Mutating an antibody against a Dabb family protein

The binder, an antibody Fv, covers a surface of a bacterial Dabb family protein made of a helical stretch, a strand and nearby loops. All structures and outcomes here are computer predictions, not measurements.

Target: MFIHNVYFWLAIGLDNEAIVAFEEGLESLCQSPPVKSGYYGTPADTHRDVVVNNYSYGMVLIFDDKAGQDAYQVGEVHQCFVAQHMSKWERVVVYDIQTQ

Starting design: VH: EVQLQQSGAEVVRSGASVKLSCTASGFSITYALIHWVKQRPEKGLEWIGWIYGENVKSYVPKFQGKATMTADTSSNTAYLQLSSLTSEDTAVYYCNAFEVEYDERYDYWGQGTLVTVSA VL: DIVMTQSQKFMSTSVGDRVSITCKASQNVYRLLAWYQQKPGQSPKLMIYSASNRYTGVPDRFTGSGSGTDFTLTISNMQSEDLADYFCQQMGSDLYTFGAGTKLELK

In silico complex, binder last:
């Protein structure tokens, strides 16, 4: 499996309408082909030195393989999401996992 | 190193069309949002629209019908075509790529292409 | 379309001065505003993004402030290399718009 992990730090001062639009965008990504399973959420209430919990949203997309991720990257849903929402985040971090 | 290299200056007749190019190096336009911007002397900057990869694009309403954005990911080149040229189309045209990666923002501009529309 | 207004088209200044350039949006753009510098014959250069974040390599004397509809670019201790056109750009909507620009000139 190929697991695509994305963490967004959003600009401060976005209103509820802008946040709802961003969340709808994440939902659309999670349901887009060829995503096998997708989840998104906010930081859990955990606090240790190793825990990064200052991000706004995390998203996990599961693909059968790297080819699925490559197809997602050039897919219309992903391209529209980036075009519509990239101005809203100040930082983004990606961790891609190839399962053993 | 990232670079956006634009095609050379154009002198074209009123009523004609012109096609400008913007070739990326150091990154793939398959995964990038490319903006086009018009600048007339003393008029400031006007955003024309954006293209992402080859298929996803959006235009500012005043440029619909005037401008056509395309891209060829195999040559890593974005294009701007301007049709039915008038003196109002005489300007410098820029391409721009903008990304947020990690905690850094990347903003790259082509050198600009001067289009001069002659009567 | 969101109209970006820079009320001062020209500003006269001297080396060492503190200069403030304003930009007003016709509707809320949150903090999704950028400032660009442009010198004659050159492409625009990003100076400030997200209202107050300095772009890589931009000197400390450049400070962005504001949110919502009212924004300011401040240059403390103005240097001769800072003489340029400055314009704001909003990114609070699907299609970005620019201010008309403010040109800094020597007194």
């Amino acid at each position: 499996m190929f697991i695509h992990n994305v963490y967004f730090w959003l600009a401060i001062g976005l209103d509820n309408e802008a946040i709802v639009a961003f969340e709808e965008g994440l939902e659309s990504l999670c349901q887009s082909p060829p995503v096998k399973s997708g989840y998104y959420g906010t930081p859990a209430d955990t606090h240790r030195d190793v825990v990064v919990n200052n991000y706004s949203y995390g998203m996990v997309l599961i693909f059968d393989d790297k080819a699925g991720q490559d197809a997602y990257q050039v897919g219309e849903v992903h391209q529209c999401f980036v075009a519509q929402h990239m101005s809203k985040w100040e930082r983004v971090v990606v961790y891609d996992i190839q399962t053993q | 190193e990232v670079q956006l290299q634009q095609s050379g200056a154009e002198v074209v007749r009123s009523g004609a069309s012109v096609k400008l190019s913007c070739t990326a190096s150091g990154f793939s336009i398959t995964y990038a949002l490319i903006h086009w911007v018009k600048q007339r002397p003393e008029k400031g900057l006007e955003w024309i629209g954006w293209i992402y990869g080859e298929n996803v694009k959006s235009y500012v309403p005043k440029f619909q019908g005037k401008a056509t954005m395309t891209a060829d990911t195999s040559s890593n080149t974005a294009y701007l075509q301007l049709s039915s040229l008038t003196s109002e189309d005489t300007a410098v045209y820029y391409c721009n790529a903008f990304e947020v990666e990690y905690d850094e923002r990347y903003d790259y501009w082509g050198q600009g292409t001067l289009v001069t529309v002659s009567a | 379309d969101i109209v970006m207004t820079q009320s001062q088209k020209f500003m006269s200044t001297s080396v060492g001065d503190r200069v403030s350039i304003t930009c007003k949006a016709s509707q809320n753009v949150y903090r999704l505003l950028a400032w660009y510098q442009q010198k004659p014959g050159q492409s625009p250069k990003l100076m400030i993004y997200s209202a107050s974040n300095r772009y890589t390599g931009v000197p400390d004397r450049f400070t962005g402030s504001g949110s919502g509809t009212d924004f300011t670019l401040t240059i403390s201790n103005m240097q001769s290399e800072d003489l340029a056109d400055y314009f704001c750009q909003q990114m609070g909507s699907d299609l970005y718009t620019f201010g008309a620009g403010t040109k800094l000139e020597l007194k």

Numbering runs sequentially along each chain, following no antibody scheme. Binder residues are marked heavy or light; unmarked residues are the target's.

1. Q: Heavy T30 grazes V74 and Q79, while light L32 rests against L14, S87 and K88. What are heavy T30->I and light L32->Y likely to do to binding? A: Likely diminish it greatly. No reliable pose emerges. Tyrosine may crowd the space beside L14, though either mutation could be responsible.

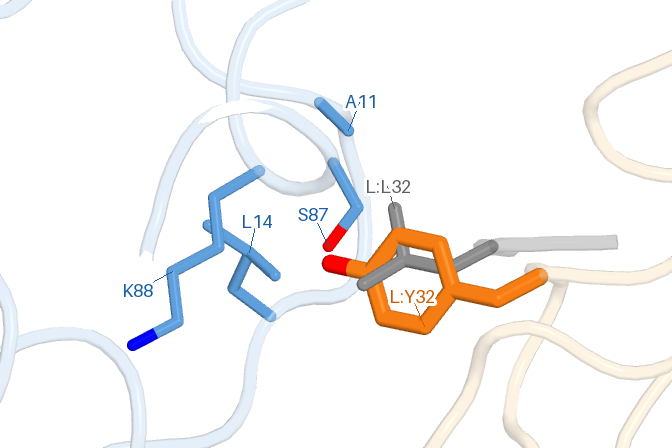
Light L32->Y near L14, S87 and K88, with the old side chain gray, the new orange and target residues blue. These views use one predicted model apiece and draw its polar contacts as dashes; the text counts only contacts that most of the models share.

2. Q: Heavy V56 lies against E76 and Q79, and light L32 against L14. With heavy V56->I and light L32->V, is the binder predicted to become less sticky? A: Yes, far less, with no dependable placement. Shorter, beta-branched valine may fit poorly against L14, but its effect is not isolated.

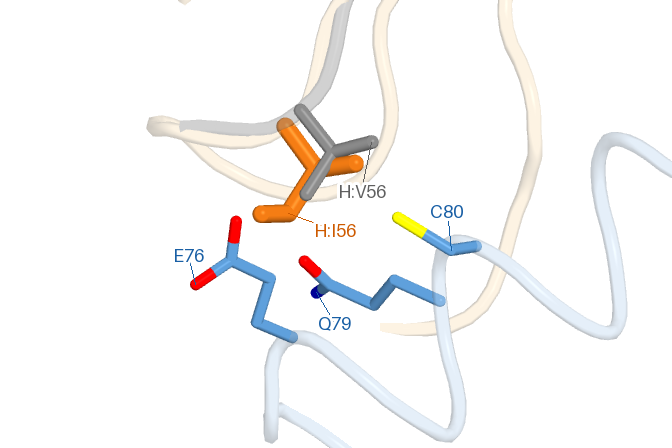
Heavy V56->I near E76, Q79 and C80.

3. Q: Heavy L33 contacts A83, and light R31 contacts I12. What is the expected outcome of heavy L33->I with light R31->I? A: Probably diminished binding. The pose is too uncertain to show why.

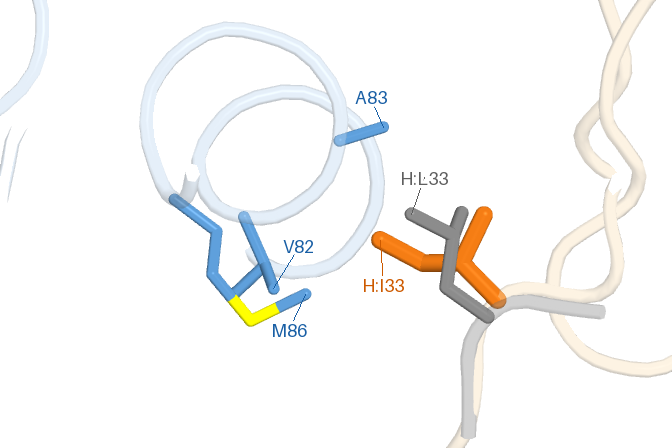
Heavy L33->I near V82, A83 and M86.

4. Q: Light Y30 covers G13 through D15, hydrogen-bonding to D15, and light L32 meets L14, S87 and K88. What are light Y30->P and L32->M likely to do to binding? A: Likely little. Proline touches G13 and L14 but loses D15, while methionine keeps L14 and S87. Its flexible, nonpolar chain seems a workable substitute for leucine.

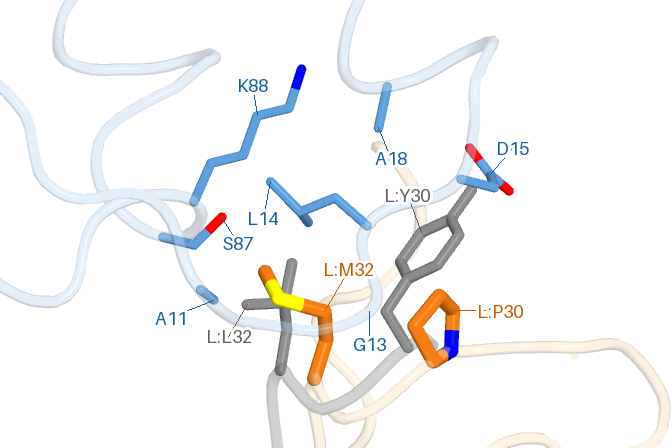
Light Y30->P and L32->M near G13, L14, D15 and S87.

5. Q: Heavy D103 leans on R91, light N28 brushes D15, and light S50 hydrogen-bonds to E90. Do heavy D103->W, light N28->E and light S50->K make the modelled binder less sticky? A: Yes, much less, leaving no trustworthy pose. Possible causes include losing an acid beside R91, adding one beside D15, and crowding E90.

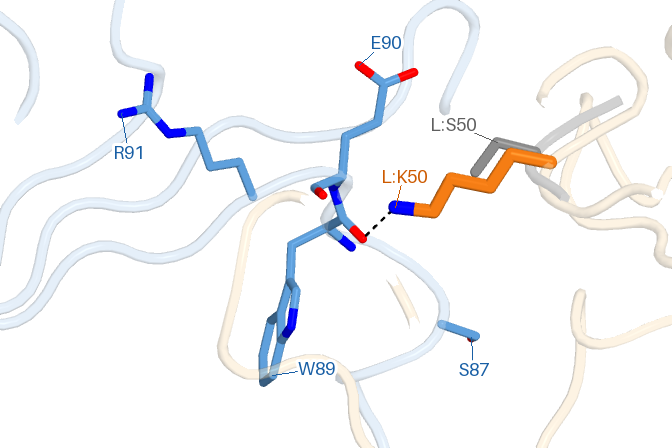
Light S50->K near W89, E90 and R91.

6. Q: Heavy G53 grazes Q79, heavy Y102 touches V93 and bonds backbone to backbone with V92, and light Y30 hydrogen-bonds to D15. What is the expected outcome of heavy G53->A, heavy Y102->G and light Y30->N? A: Probably improved binding, and all three enter the running best. Alanine still grazes Q79. Glycine gives up V93 but keeps the V92 bond, which needs no side chain. Asparagine contacts L14 and D15 and hydrogen-bonds to the D15 backbone, suggesting that a compact amide suits this loop. The credit cannot be divided.

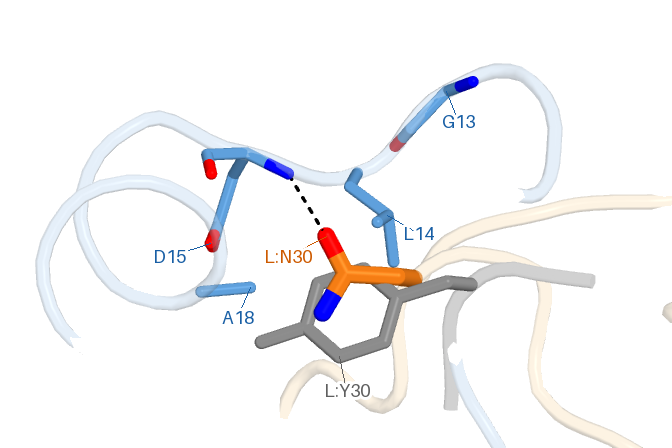
Light Y30->N near G13, L14 and D15.

7. Q: Heavy G102 bonds to the V92 backbone, and light N30 to that of D15. What are heavy G102->T and light N30->P likely to do to binding? A: Likely diminish it. Threonine retains its bond, while proline touches G13 and L14 but lacks a hydrogen-bond donor. Proline was tolerable in place of tyrosine, so asparagine may offer something neither does.

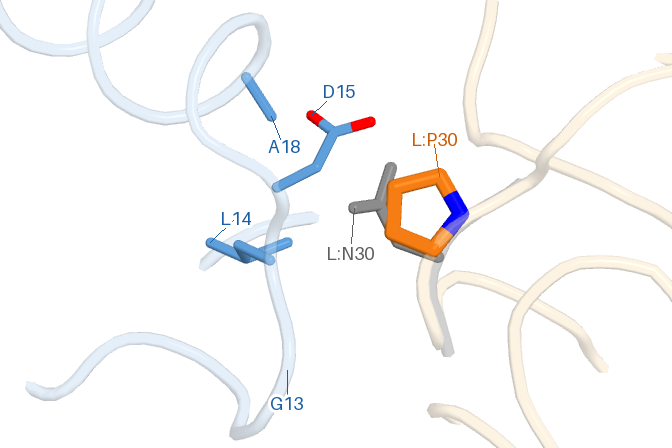
Light N30->P near G13, L14 and D15.

8. Q: Heavy S28 and T30 have no lasting target contact, and heavy E99 skims M86. With heavy S28->P, T30->R and E99->M, is the binder predicted to become less sticky? A: No, about equally sticky, so none is kept. Methionine settles against M86, a sensible nonpolar pairing, while the other two stay clear.

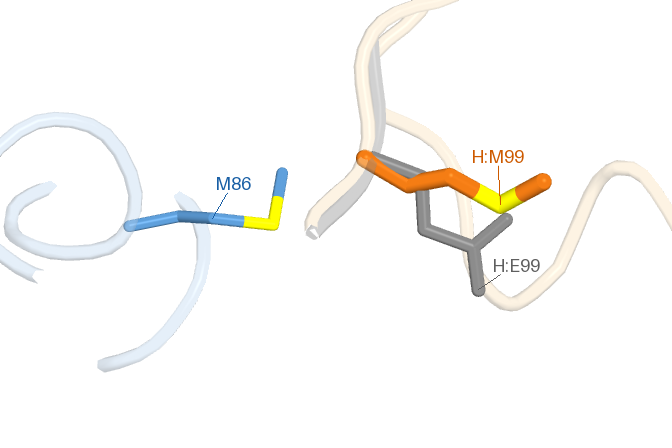
Heavy E99->M near M86.

9. Q: Light N30 holds L14 and D15, and light R31 brushes I12 and G13. What is the expected outcome of light N30->L and R31->Y? A: Probably diminished binding. The pose changes: leucine meets E24, and tyrosine meets C80 and Q84 and hydrogen-bonds to H85. Losing the polar hold on D15 may let the binder shift.

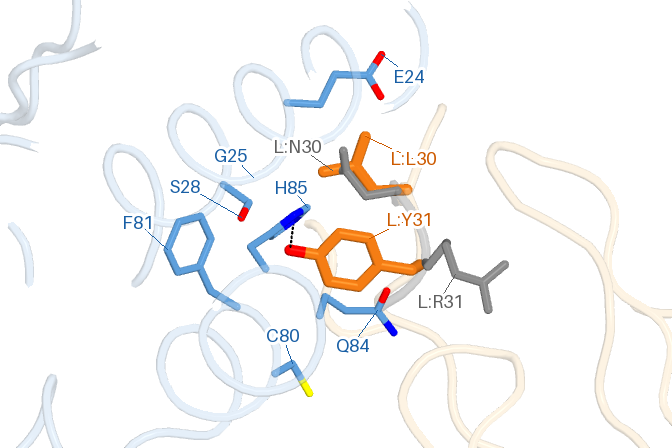
Light N30->L and R31->Y near E24, C80, Q84 and H85, with the old binder laid onto the new pose.

10. Q: Heavy G102 bonds to V92, heavy D103 contacts R91, and heavy R105 grazes S87 and W89. What are heavy G102->K, D103->L and R105->Y likely to do to binding? A: Likely diminish it. The V92 bond disappears, the new residues only skim the strand, and heavy V100 trades W89 for V82. The heavy loop seems to slip off the strand.

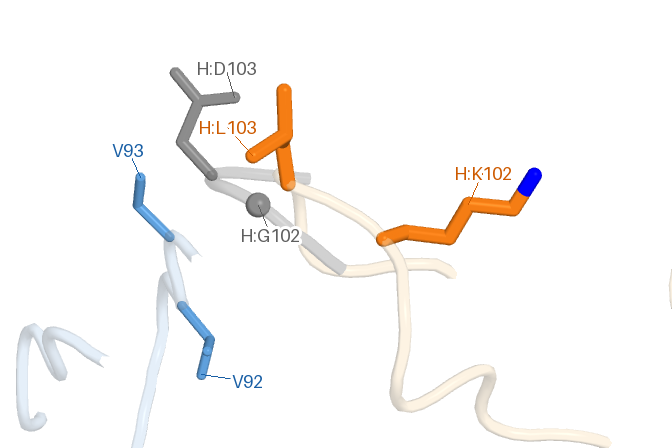
Heavy G102->K and D103->L near V92 and V93, with the old binder laid onto the new pose.

11. Q: Heavy E99 skims M86, while heavy E104 and Y106 make no consistent contact. Do heavy E99->M, E104->R and Y106->L make the modelled binder less sticky? A: No, about as sticky, and the running best stands. Methionine again meets M86 without evident benefit, and the others remain away from the target.

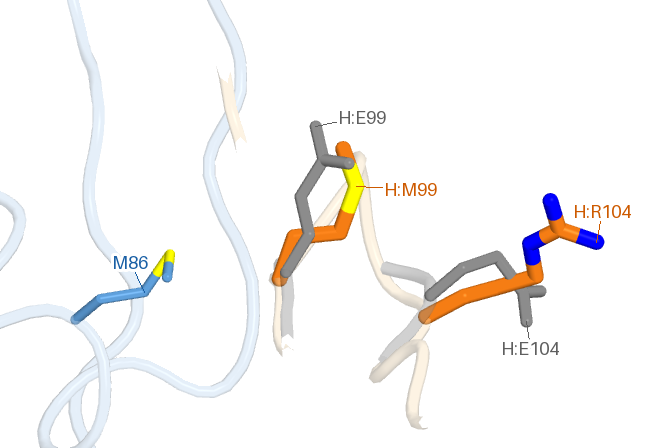
Heavy E99->M and E104->R, with the target's M86.

12. Q: Heavy G102 bonds to V92, heavy R105 grazes S87 and W89, and light L32 contacts L14 and K88. What is the expected outcome of heavy G102->K, heavy R105->T and light L32->S? A: Probably greatly diminished binding, with no reliable pose. Small, polar serine may leave L14 uncovered, although this lysine also featured in trial 10's setback.

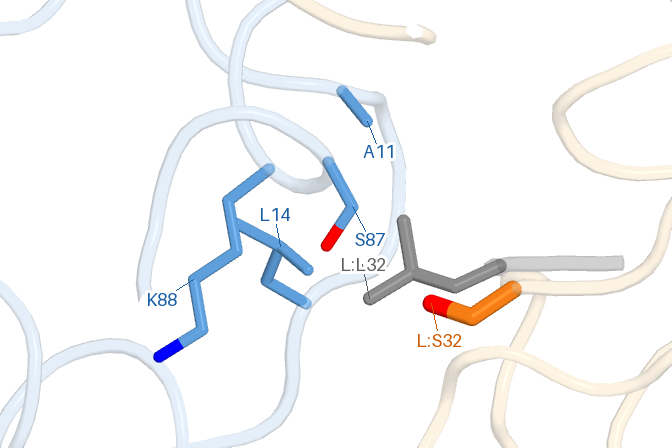
Light L32->S near L14, S87 and K88, with the variant laid onto the earlier pose.

13. Q: Heavy E99 skims M86, and light M91 touches S87 and hydrogen-bonds to it through the backbone. What are heavy E99->M and light M91->Y likely to do to binding? A: Likely enhance it, and both join the running best. Methionine contacts M86, and tyrosine lies against S87 without the hydrogen bond; light L32 loses K88. Since heavy E99->M appeared in two neutral trials, the ring's broad face may be what helps, though it is never tested alone.

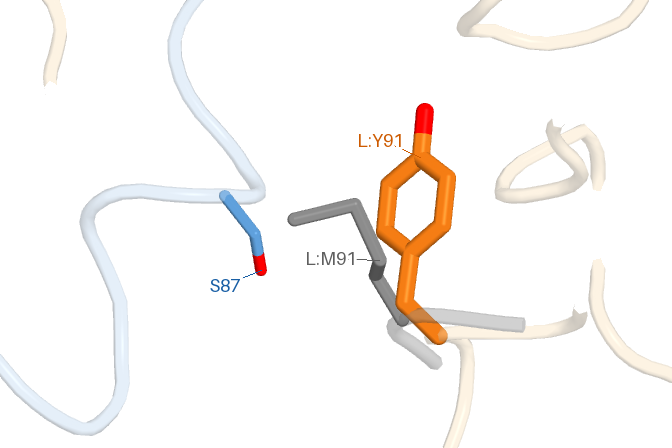
Light M91->Y near S87.

14. Q: Heavy G102 bonds to V92, light S50 hydrogen-bonds to E90, and light Y96 brushes S87. With heavy G102->N, light S50->R and light Y96->H, is the binder predicted to become less sticky? A: Yes, far less. Arginine reaches A11 and forms a salt bridge with E90, and light N30 gains G13. However, asparagine and histidine lose touch with the target, and light N53 loses its hydrogen bond to E90. The salt bridge apparently cannot repay these losses.

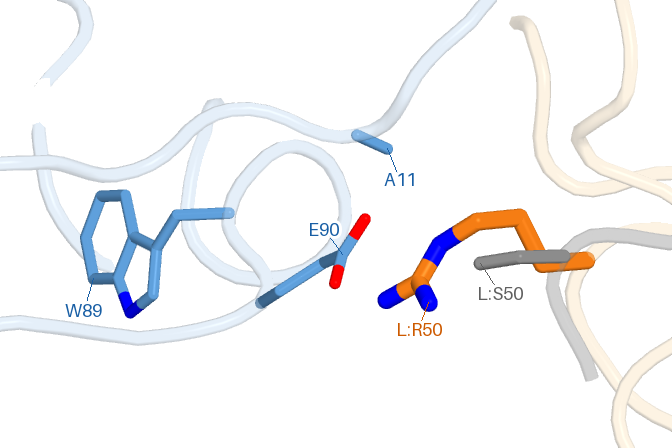
Light S50->R near A11, W89 and E90.

15. Q: Light N30 bonds to the D15 backbone, and light R31 rests on I12. What is the expected outcome of light N30->W and R31->K? A: Probably much diminished binding, with no credible pose. Tryptophan may be unable to reproduce the amide's bond, but lysine could contribute too.

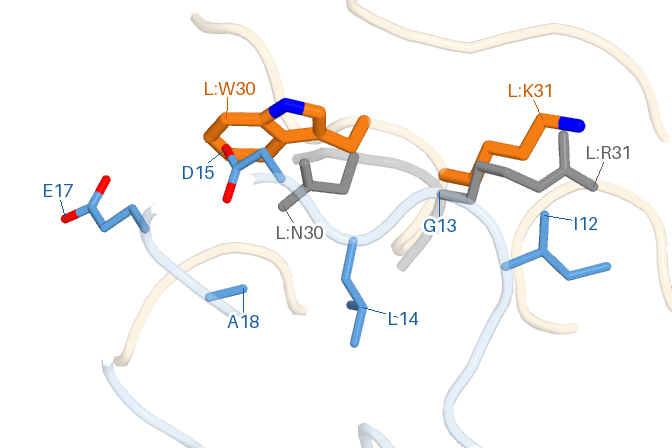
Light N30->W and R31->K near I12, L14 and D15, with the variant laid onto the earlier pose.

16. Q: Neither heavy T30 nor light L95 touches the target consistently. What are heavy T30->R and light L95->P likely to do to binding? A: Likely next to nothing, and neither is kept. Both stay out of contact, which plausibly explains the tolerance.

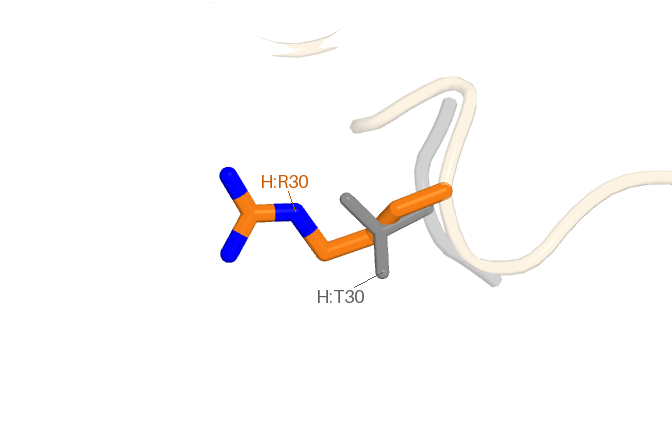
Heavy T30->R, with no target residue close enough to draw.

17. Q: Heavy E104 and light S93 both lack lasting contacts. Do heavy E104->R and light S93->N make the modelled binder less sticky? A: No, about equally sticky, so the running best stays. Arginine only grazes E90, perhaps too lightly for the opposite charges to matter, and asparagine stays clear.

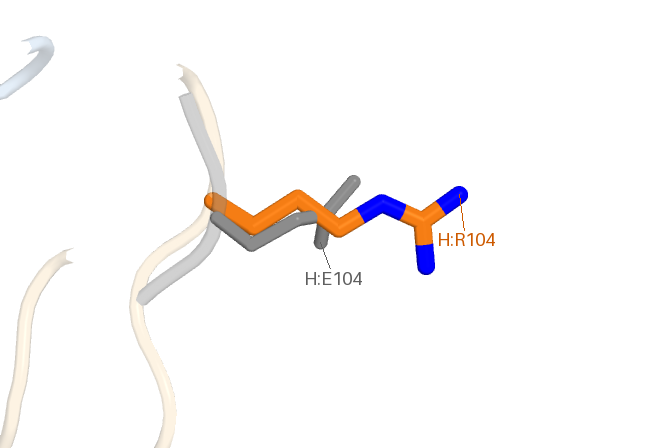
Heavy E104->R, with no target residue close enough to draw.

18. Q: Heavy E104 and light G92 have no regular contact with the target. What is the expected outcome of heavy E104->R with light G92->N? A: Probably improved binding, and both are kept. Neither gains a lasting contact, so the contacts do not explain the result.

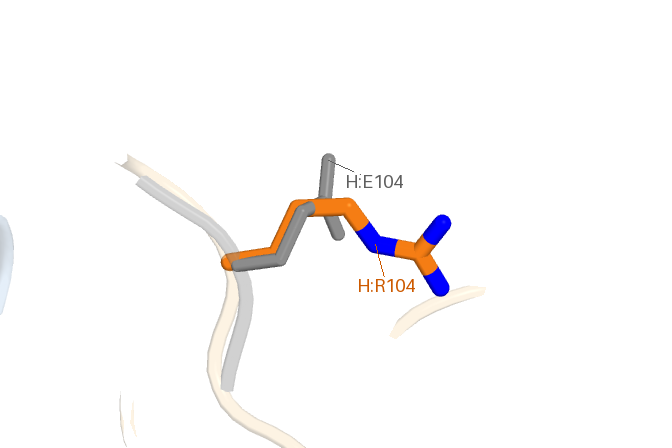
Heavy E104->R, with no target residue close enough to draw.

This last design is the overall best, carrying heavy G53->A, E99->M, Y102->G and E104->R, and light Y30->N, M91->Y and G92->N. Its predicted binding is far better than the start's, although confidence in the interface is only moderate.

Final design: VH: EVQLQQSGAEVVRSGASVKLSCTASGFSITYALIHWVKQRPEKGLEWIGWIYAENVKSYVPKFQGKATMTADTSSNTAYLQLSSLTSEDTAVYYCNAFMVEGDRRYDYWGQGTLVTVSA VL: DIVMTQSQKFMSTSVGDRVSITCKASQNVNRLLAWYQQKPGQSPKLMIYSASNRYTGVPDRFTGSGSGTDFTLTISNMQSEDLADYFCQQYNSDLYTFGAGTKLELK

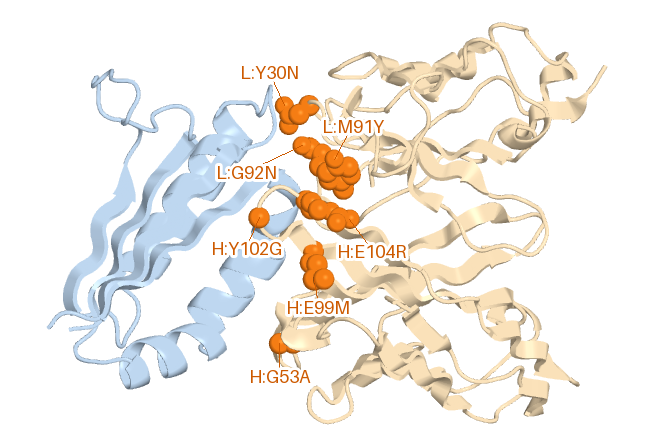
The final complex, target pale blue and binder pale orange, with side chains that differ from the start as orange spheres.

What does this target want? On the helical stretch from Q79 to S87, the predictions favor nonpolar and aromatic cover from heavy L33, W50, Y52, V56, F98, M99 and V100 and light Y91, with heavy N55 hydrogen-bonding to Q79. Along the strand, they favor a backbone bond from heavy 102 to V92, with glycine sufficient, heavy D103 beside R91, and neutral polar partners for E90 at light S50 and N53. At the loop, they favor asparagines at light 28 and 30 bonding to D15, light R31 against I12, and leucine or methionine at light 32 against L14.

They disfavor long positive side chains at light 50, replacing light N30 with nonpolar residues, tyrosine, valine or serine at light 32, and mutations that break the V92 bond. Each warning comes from combined mutations, so the blame on any single residue remains an inference.